# Two Helices Against a Transposase-Like Domain: A Worked Example in Minibinder Design

The target is a transposase IS4-like domain-containing protein from Bacteroidota; the sequence shown may be only one domain of it.

Target sequence: MRSGGINNENLNRMNKDELTTNADTEQVAPPDAYTLLPAVLLDDEGYPTEEWLQYIKGYKPDESLPLLTFVKTVLIDGWYMSDWGFKLHKKYKGKHKLELHTGGWSGNEEIIAAIKSNMWLTHFKMRYVMWRTGGHHYFELSVV

Starting minibinder, 63 residues: NEMSEEEKEERRKELIKIKNEMSEYLKKKVIKLYNSGELTPEIMSVILERYIWFVEFFGKALQ

Structure prediction before any mutation:
């Protein structure tokens, strides 16, 4: 069975200012890009599954899912207590800011480690800007 | 503690491969934006900043 909520309807929920030209850098994922996603991102206790961690470690932006689509529709669903600890802000055309707050919880810290192990994220499209005590991690996304 | 010479060479090959893939990614993005008339100075600035940042990383990693 396909994971719920990740399909063309999710992309249609974007507001109008996100329906854009190539220069706006946000692109709709091809329909088959979602077949590579893990069936389960978080277990019953909110811990990341091994499949989710391996997906993050091997994720290559825009090969399967565009970076912003990955962040807005997959990473948020795979982040425990995302309504508190997941904040995404558009800074200007081509750049976003992402805040990931672990709350010191080891499951979310494992996700941070997986992100930092991925060169296509940490050294290319998702620059790790700073860290604050208490598990507060700040990234700059280059969506171009 | 220290990587073997074989492990260092495999790491180097992988880093070079990734660096080349990132360079091709940016080249294709620039061409696409130029052809569509959307390669503004602001967008080019974002691309150049990313290029400089990853080139500096690979320059250190491949020493």
């Amino acid at each position: 069975m396909r994971s719920g909520g990740i399909n063309n309807e999710n992309l249609n929920r974007m507001n109008k200012d996100e329906l854009t030209t190539n220069a706006d850098t946000e692109q709709v994922a091809p329909p088959d890009a979602y077949t590579l996603l893990p069936a389960v991102l978080l277990d019953d206790e909110g811990y990341p599954t091994e499949e989710w961690l391996q997906y993050i470690k091997g994720y290559k932006p825009d090969e399967s899912l565009p970076l912003l689509t990955f962040v807005k529709t997959v990473l948020i669903d795979g982040w425990y207590m995302s309504d508190w600890g997941f904040k995404l802000h558009k800074k200007y055309k081509g750049k976003h800011k992402l805040e990931l707050h672990t709350g010191g919880w080891s499951g979310n810290e494992e996700i941070i480690a997986a992100i930092k192990s991925n060169m296509w994220l940490t050294h290319f499209k998702m620059r790790y800007v700073m860290w604050r005590t208490g598990g507060h991690h700040y990234f700059e996304l280059s969506v171009v | 503690n220290e990587m073997s010479e074989e492990e260092k060479e495999e790491r180097r090959k992988e880093l070079i491969k990734i660096k080349n893939e990132m360079s091709e990614y940016l080249k294709k993005k620039v061409i696409k934006l130029y052809n569509s008339g959307e390669l503004t100075p602001e967008i080019m600035s974002v691309i150049l900043e990313r290029y400089i940042w990853f080139v500096e990383f690979f320059g250190k990693a491949l020493q």

Every structure here is a computed model, and every verdict on binding is a prediction drawn from how the modelled interface scores, not a laboratory measurement.

## Leu26 to Ile with Glu49 to Gln

The first variant carries two mutations, Leu26 to Ile in helix 1 and Glu49 to Gln in helix 2. Its predicted affinity falls sharply, so the starting design remains the incumbent, the best design so far. In the incumbent, Leu26 lies against the target's Phe124, while Glu49 forms a salt bridge with the target's Lys95, although the target's Glu140, of like charge, is also close. The model does not place the variant reliably, so its new contacts cannot be read. Gln is neutral and cannot keep a salt bridge with Lys95, which may contribute to the fall, but the two mutations were not separated.

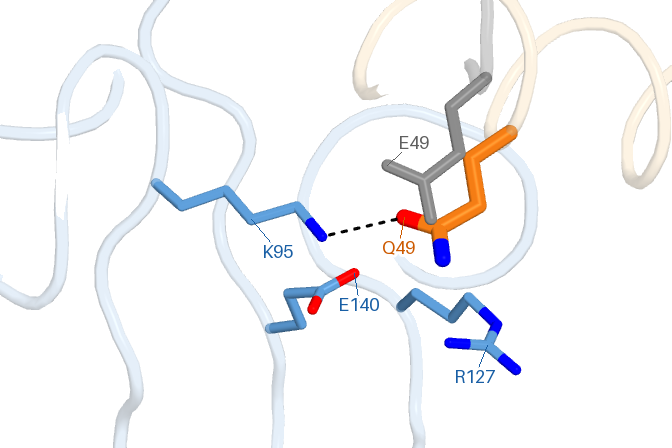
Close-up of Glu49 to Gln, with the old side chain in gray, the new one in orange, and the target's Lys95, Arg127 and Glu140 in blue. In every panel, a dashed line is a polar contact in that particular model; a bond that most other predictions lack is treated as absent in the text.

## Lys29 to Glu with Phe57 to His

The next variant changes Lys29 to Glu in helix 1 and Phe57 to His in helix 2. Predicted affinity again drops by a wide margin, and the incumbent stands. Before the change, Lys29 rests on the target's Val144, in a loop, and Phe57 covers Met119 and His123 on a target helix. Afterwards the modelled placement is too uncertain to say what either new side chain touches. A plausible contributor is position 57, where His offers a more polar ring than Phe to the nonpolar Met119. The charge reversal at position 29 could matter as well.

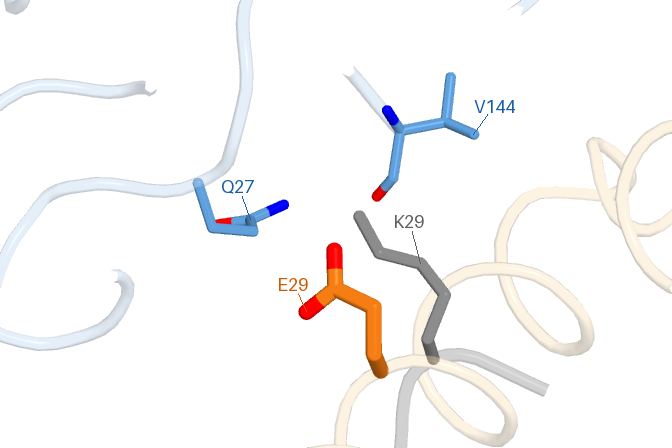
Close-up of Lys29 to Glu, with the target's Gln27 and Val144 drawn.

## Ile18 to Thr with Arg50 to Gln

This variant pairs Ile18 to Thr in helix 1 with Arg50 to Gln in helix 2. Predicted affinity rises sharply, and the variant becomes the new incumbent, so both mutations are carried forward. Ile18 had made only faint contact with the target's Met119 and Trp120; Thr18 sits more firmly against Met119. Arg50 had packed against the target's Phe124 and hydrogen-bonded to that residue's backbone. Gln50 keeps the packing, adds contact with Ser142, and forms a hydrogen bond to Lys125 in place of the one to the Phe124 backbone. A neutral side chain probably suits the neighborhood of the positively charged Lys125 better than Arg does. Since the mutations arrived together, their shares of the gain are unknown.

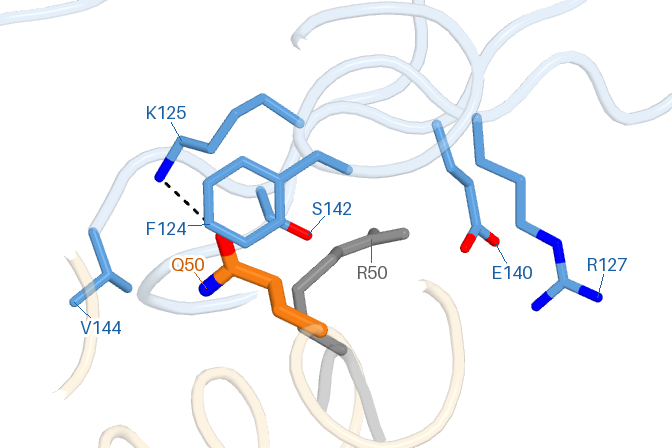
Close-up of Arg50 to Gln, with the target's Phe124, Lys125, Arg127, Glu140, Ser142 and Val144 drawn.

## Leu15 to Phe with Leu26 to Val

Both mutations in this variant fall in helix 1: Leu15 to Phe and Leu26 to Val. The computed result is a steep loss of affinity, and the incumbent is kept. Leu15 touches the target's Met119, and Phe15 still does; Leu26 touches Phe124, and so does Val26. The listed contacts therefore do not explain the loss. One possibility is that the changes in side-chain size, larger at 15 and smaller at 26, disturb the fit without removing either contact.

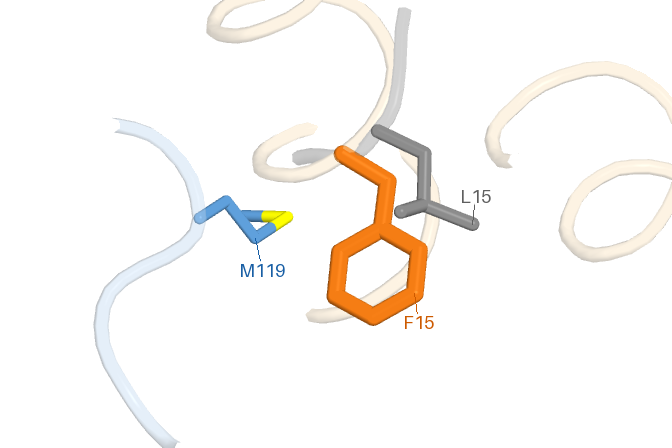
Close-up of Leu15 to Phe, with the target's Met119 drawn.

## Leu15 to Trp with Leu33 to Val

Here Leu15 becomes Trp and Leu33 becomes Val, again both in helix 1. Predicted affinity falls far below the incumbent's, which stays in place. Trp15 retains the contact with the target's Met119, and position 33 has only a marginal touch on Val144 before and after. The visible change is elsewhere: the binder's Phe58, in helix 2, no longer reaches Met119. Trp is much larger than Leu, so it may crowd the other side chains that share Met119, though Leu33 to Val cannot be excluded as a cause.

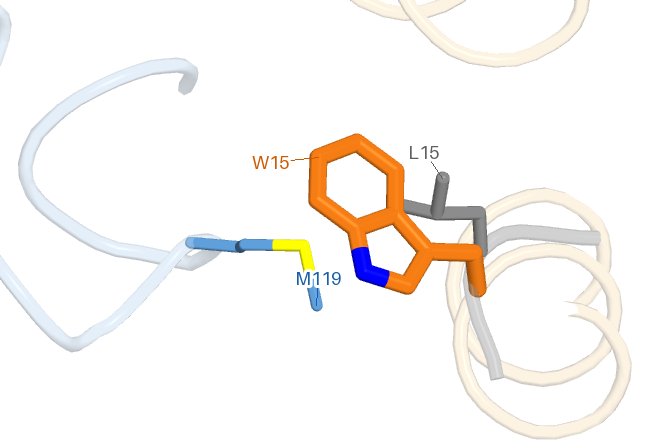
Close-up of Leu15 to Trp, with the target's Met119 drawn.

## Ile47 to Phe with Phe57 to Tyr

Two helix 2 positions change in this variant, Ile47 to Phe and Phe57 to Tyr. Predicted affinity falls, though less severely than in the variants before it that failed to displace an incumbent. Nothing is carried forward. Phe47 holds the contact that Ile47 made with the target's Val144. Tyr57 still meets Met119 but gives up His123. Two neighbors lose ground as well: Trp53 no longer packs against the target's Arg127, nor Phe54 against Phe124. The hydroxyl group that Tyr adds to the ring may be poorly suited to this nonpolar contact, but the larger residue at 47 could equally be responsible.

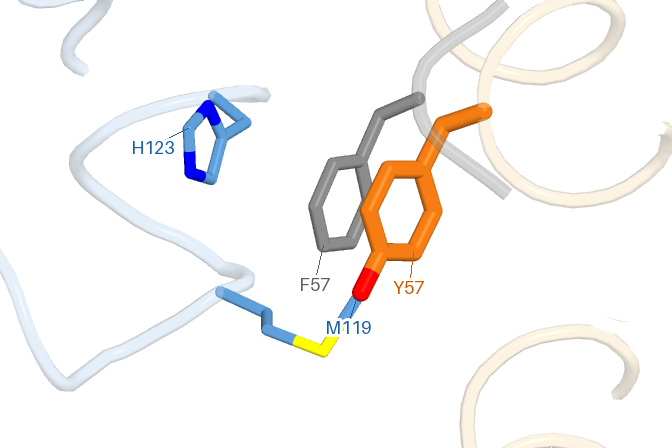
Close-up of Phe57 to Tyr, with the target's Met119 and His123 drawn.

## Glu21 to His with Phe54 to Tyr

This variant combines Glu21 to His in helix 1 with Phe54 to Tyr in helix 2. Its predicted affinity is far lower, and the incumbent survives. Glu21 had formed a salt bridge with the target's Lys60 while also packing against Trp120; Phe54 had packed against Phe124. The model gives no dependable arrangement for the variant, so the fate of these contacts is unknown. His lacks the negative charge that pairs with Lys60, a likely handicap, while the effect of Tyr54 remains unresolved.

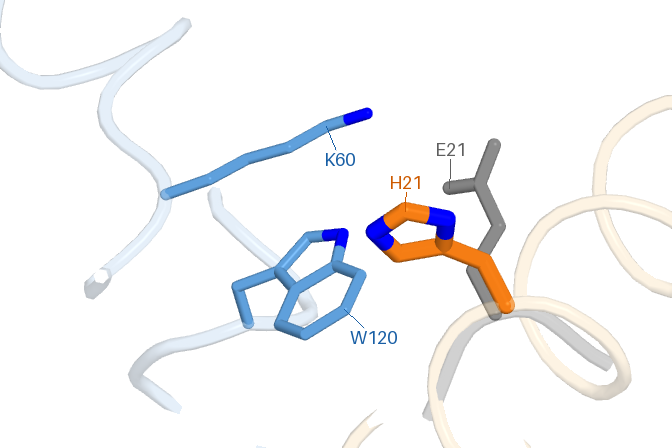
Close-up of Glu21 to His, with the variant laid onto the earlier design's pose and the target's Lys60 and Trp120 drawn.

## Leu26 to Phe with Leu33 to Met

In helix 1, Leu26 becomes Phe and Leu33 becomes Met. Predicted affinity falls heavily, leaving the incumbent unchanged. Phe26 continues to pack against the target's Phe124, but Met33 loses the slight touch that Leu33 had on Val144. Helix 2 suffers more: Ile47 loses Val144, Trp53 loses His123, and Phe58 loses Met119. The bulkier ring at position 26 may push the binder out of its earlier fit, though Met33 might also play a part.

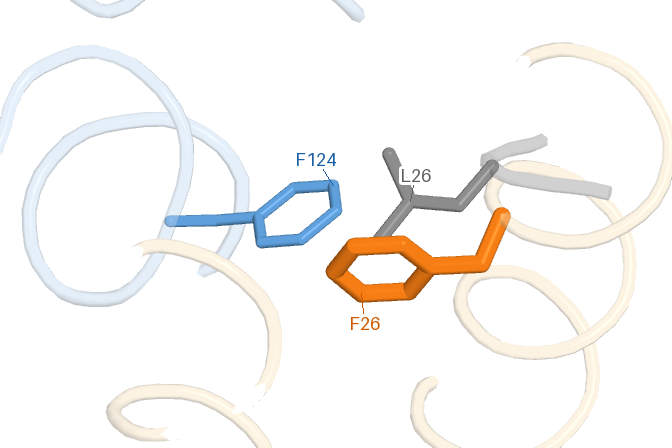
Close-up of Leu26 to Phe, with the target's Phe124 drawn.

## Glu21 to Leu with Tyr25 to His

Glu21 to Leu and Tyr25 to His sit one turn apart on helix 1. Together they bring a large drop in predicted affinity, and neither is kept. In the incumbent, Glu21 bridges to the target's Lys60 and packs on Trp120, while Tyr25 lies against Trp120, Phe124 and Lys125. The variant's pose is too poorly defined to show replacements. Leu could still offer a nonpolar surface to Trp120, but it has no charge for Lys60, which fits the idea that the salt bridge matters. The smaller ring of His25 may also cost contact.

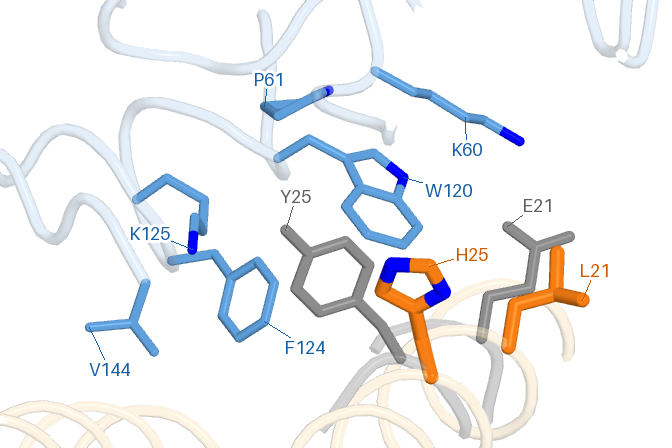
Close-up of Glu21 to Leu and Tyr25 to His, with the variant laid onto the earlier design's pose and the target's Lys60, Pro61, Trp120, Phe124, Lys125 and Val144 drawn.

## Leu26 to Met with Phe57 to Val

This variant joins Leu26 to Met in helix 1 to Phe57 to Val in helix 2. Predicted affinity falls sharply, and the incumbent holds. Met26 preserves the contact with the target's Phe124. At position 57, however, Phe had spanned Met119 and His123, whereas Val touches only His123. Val is much smaller than Phe, which probably accounts for the lost contact, if not necessarily for the whole decline.

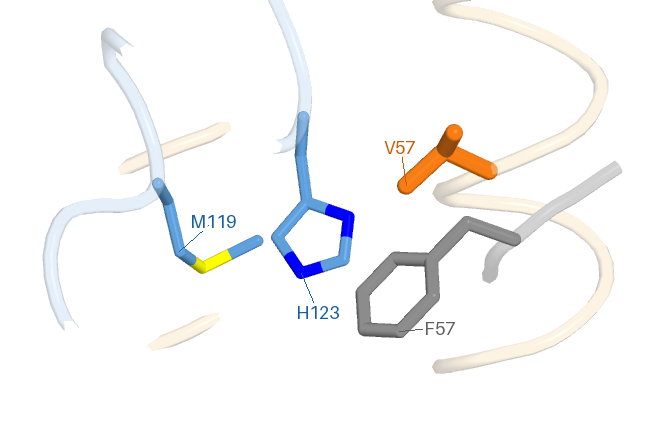
Close-up of Phe57 to Val, with the target's Met119 and His123 drawn.

## Leu26 to Val with Phe58 to Tyr

Leu26 to Val returns, now beside Phe58 to Tyr near the end of helix 2. The prediction is a severe loss of affinity, so neither mutation is adopted. Val26 stays against the target's Phe124, but Tyr58 has no lasting contact with the target where Phe58 had packed on Met119. Phe54 gains contact with His123, evidently without making up the difference. The added polarity of Tyr may be unwelcome beside Met119, though Val26 remains a possible contributor.

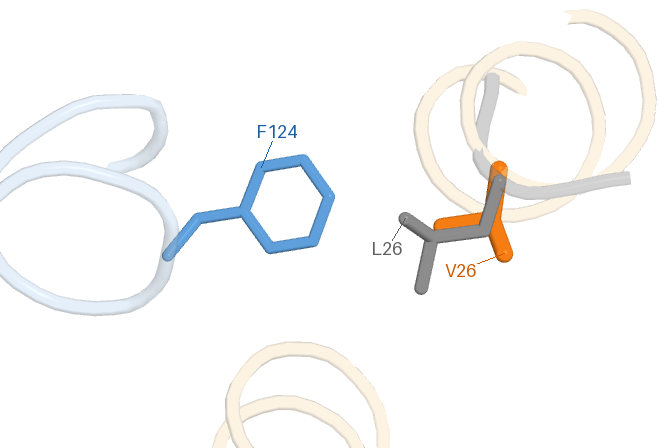
Close-up of Leu26 to Val, with the target's Phe124 drawn.

## Phe54 to Met with Phe57 to Leu

Two nearby rings in helix 2 are replaced: Phe54 by Met and Phe57 by Leu. Predicted affinity falls, by a plain rather than a drastic margin, and the incumbent remains. Met54 still packs against the target's Phe124, and Leu57 still reaches both Met119 and His123. What disappears is the contact between the binder's Trp53 and His123. Both new side chains are nonpolar but not aromatic, so the loss of a ring may matter at one position or both; this variant alone cannot say which.

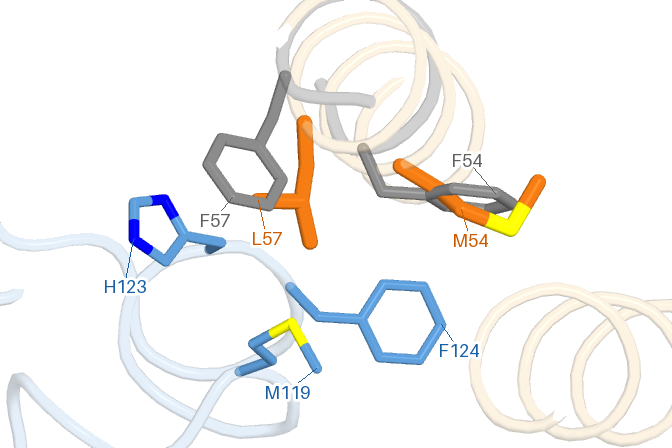
Close-up of Phe54 to Met and Phe57 to Leu, with the target's Met119, His123 and Phe124 drawn.

## Ile43 to Gln with Trp53 to Arg

Helix 2 now receives two polar residues, Ile43 to Gln and Trp53 to Arg. Predicted affinity collapses relative to the incumbent, which is retained. Ile43 had packed on the target's Lys93 and Val144; Gln43 keeps only Val144. Trp53 had spread across Thr122, His123, Phe124 and Arg127. Arg53 gains a hydrogen bond to the Phe124 backbone and still packs on Arg127, but loses the other packing. It also brings a positive charge close to the positive Arg127, a probable source of repulsion.

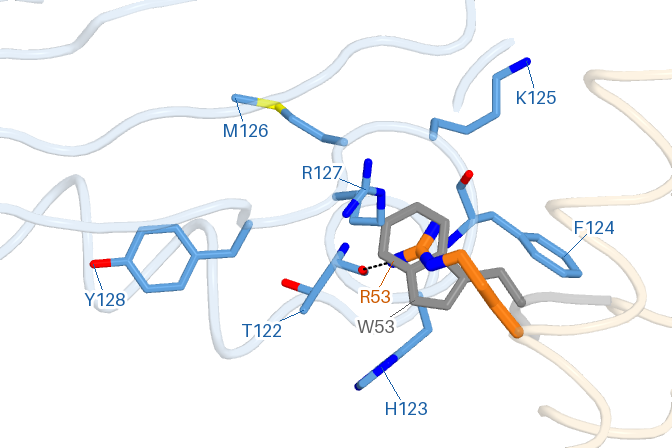
Close-up of Trp53 to Arg, with the target's Thr122, His123, Phe124, Lys125, Met126, Arg127 and Tyr128 drawn.

## Val46 to Ala with Phe58 to Leu

This variant trims two helix 2 side chains, Val46 to Ala and Phe58 to Leu. Predicted affinity is much lower, and the incumbent stays. Val46 had packed on the target's Gly94, Lys95, Ser142 and Val144; Ala46 only grazes Lys95 and Ser142. Leu58 loses the hold that Phe58 had on Met119, and Trp53 loses His123. The binder's Lys29 also comes close to the like-charged Lys125. Smaller side chains probably leave less contact surface, but the two losses cannot be weighed separately.

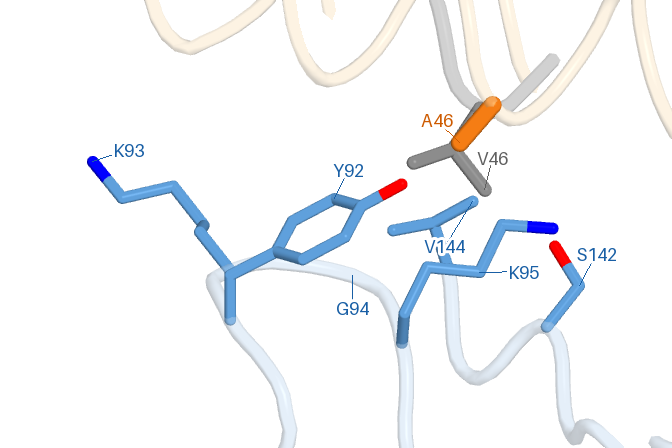
Close-up of Val46 to Ala, with the target's Tyr92, Lys93, Gly94, Lys95, Ser142 and Val144 drawn.

## Tyr34 to Lys with Val55 to Ser

Tyr34 to Lys lies in helix 1 and Val55 to Ser in helix 2. Predicted affinity rises, and this variant replaces the incumbent, carrying both mutations forward. Neither position has steady contact with the target, before or after. Elsewhere, Tyr25 exchanges Trp120 for Pro61, Gln50 gains a hydrogen bond to the Phe124 backbone, and Ile47 loses Val144. These mixed changes do not clearly explain the gain, and the two mutations were not tested apart.

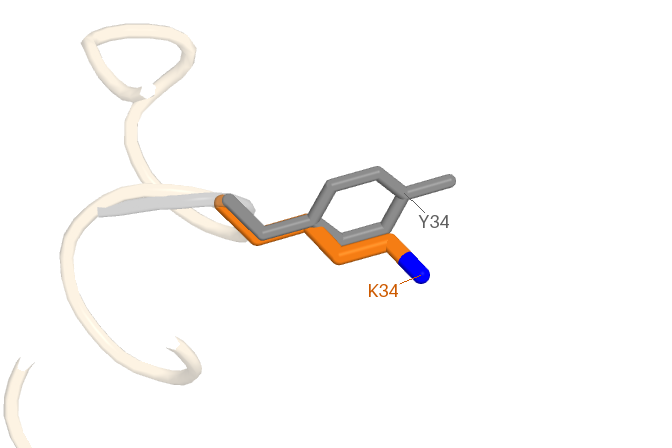
Close-up of Tyr34 to Lys, with the old binder laid onto the new pose and no target residue close enough to be drawn.

## Leu26 to Ile with Phe58 to Leu

Against the new incumbent, this variant combines two mutations already seen with other partners, Leu26 to Ile and Phe58 to Leu. Predicted affinity falls steeply, and the incumbent is unchanged. Ile26 keeps the target's Phe124, whereas Leu58 again lacks steady contact with Met119. Tyr25 gains a hydrogen bond to Asp62 and packing on Trp120 but leaves Pro61, and Gln50 loses its bond to the Phe124 backbone. The missing aromatic ring at 58 is a reasonable suspect, with Ile26 not ruled out.

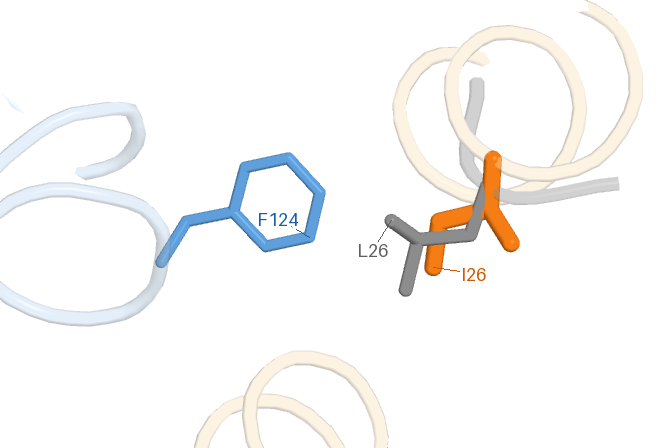
Close-up of Leu26 to Ile, with the target's Phe124 drawn.

## Ser45 to Asp with Phe54 to Met

Both mutations here are in helix 2, Ser45 to Asp and Phe54 to Met. Predicted affinity is essentially unchanged, so the incumbent is not replaced. Position 45 has no steady contact with the target in either form. Met54 packs on the target's Phe124 just as Phe54 does, which suggests that a nonpolar side chain can serve here without a ring. Gln50 loses its hydrogen bond to the Phe124 backbone, with little apparent net cost.

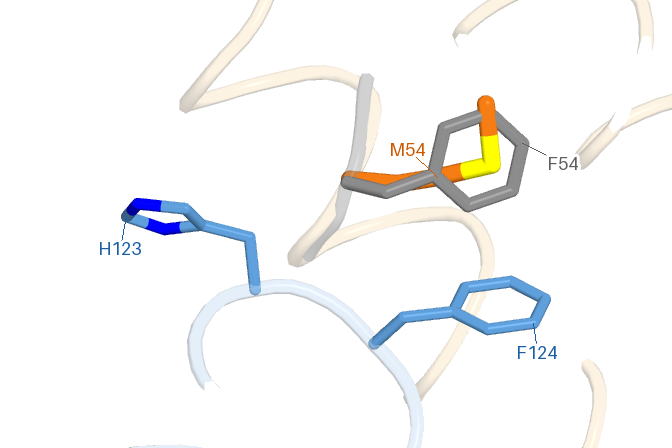
Close-up of Phe54 to Met, with the target's His123 and Phe124 drawn.

## Phe54 to Met with Gly59 to Ala

Phe54 to Met appears once more, this time with Gly59 to Ala, also in helix 2. Predicted affinity holds level, and the incumbent stays as it is. Met54 again maintains contact with the target's Phe124, while position 59 is clear of the target before and after. With no contact gained or lost, the flat result is unsurprising.

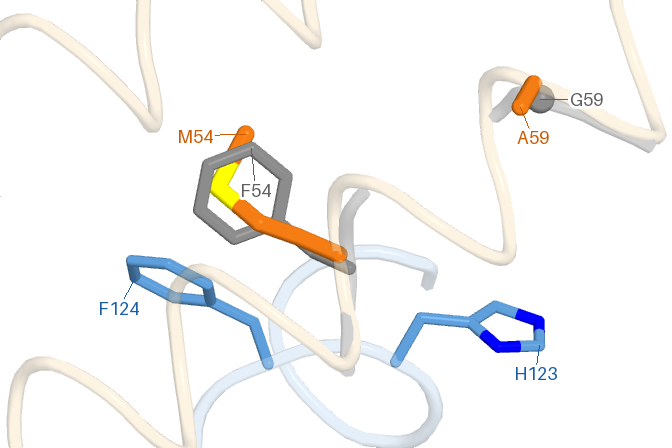
Close-up of Phe54 to Met and Gly59 to Ala, with the target's His123 and Phe124 drawn.

## The final design

The best design overall is the incumbent established by Tyr34 to Lys with Val55 to Ser. It also carries Ile18 to Thr and Arg50 to Gln, and its predicted affinity is far above that of the starting design.

Final sequence: NEMSEEEKEERRKELIKTKNEMSEYLKKKVIKLKNSGELTPEIMSVILEQYIWFSEFFGKALQ

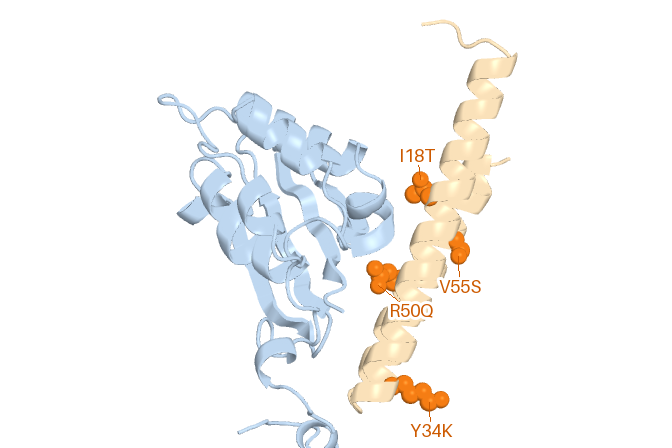
The whole final complex, with the target in pale blue, the binder in pale orange, and the side chains that differ from the start shown as orange spheres.

## What this target wants from a binder

The predictions favor a nonpolar surface across both binder helices, facing the target's Met119, His123 and Phe124. Leu15 and Leu26 are best left as Leu: every replacement tried accompanied a sharp predicted loss, although always beside another mutation and often with the contact itself intact. Phe57 and Phe58 are best kept as Phe. Polar rings and smaller aliphatic side chains both accompanied losses there, and every change at 58 lost Met119. Position 54 is more forgiving, since Met twice left predicted affinity level; its earlier decline alongside Phe57 to Leu therefore points more toward position 57, without proving it.

Around this surface, charge matters. The predictions favor a negative residue at 21 to face the target's Lys60 and, more tentatively, at 49 to face Lys95. Gln at 50 appears to suit the ground near Phe124 and Lys125, though its benefit came together with Thr18. Trp53 and Val46 supply broad packing, and exchanging them for Arg and Ala looks unfavorable, again with partner mutations clouding the verdict.

What to avoid, then, is added positive charge near Arg127, loss of the negative charge facing Lys60, and trimming or adding polarity where Phe meets Met119. Positions away from the target still deserve attention: Lys34 and Ser55 accompanied a predicted gain that contacts alone do not explain.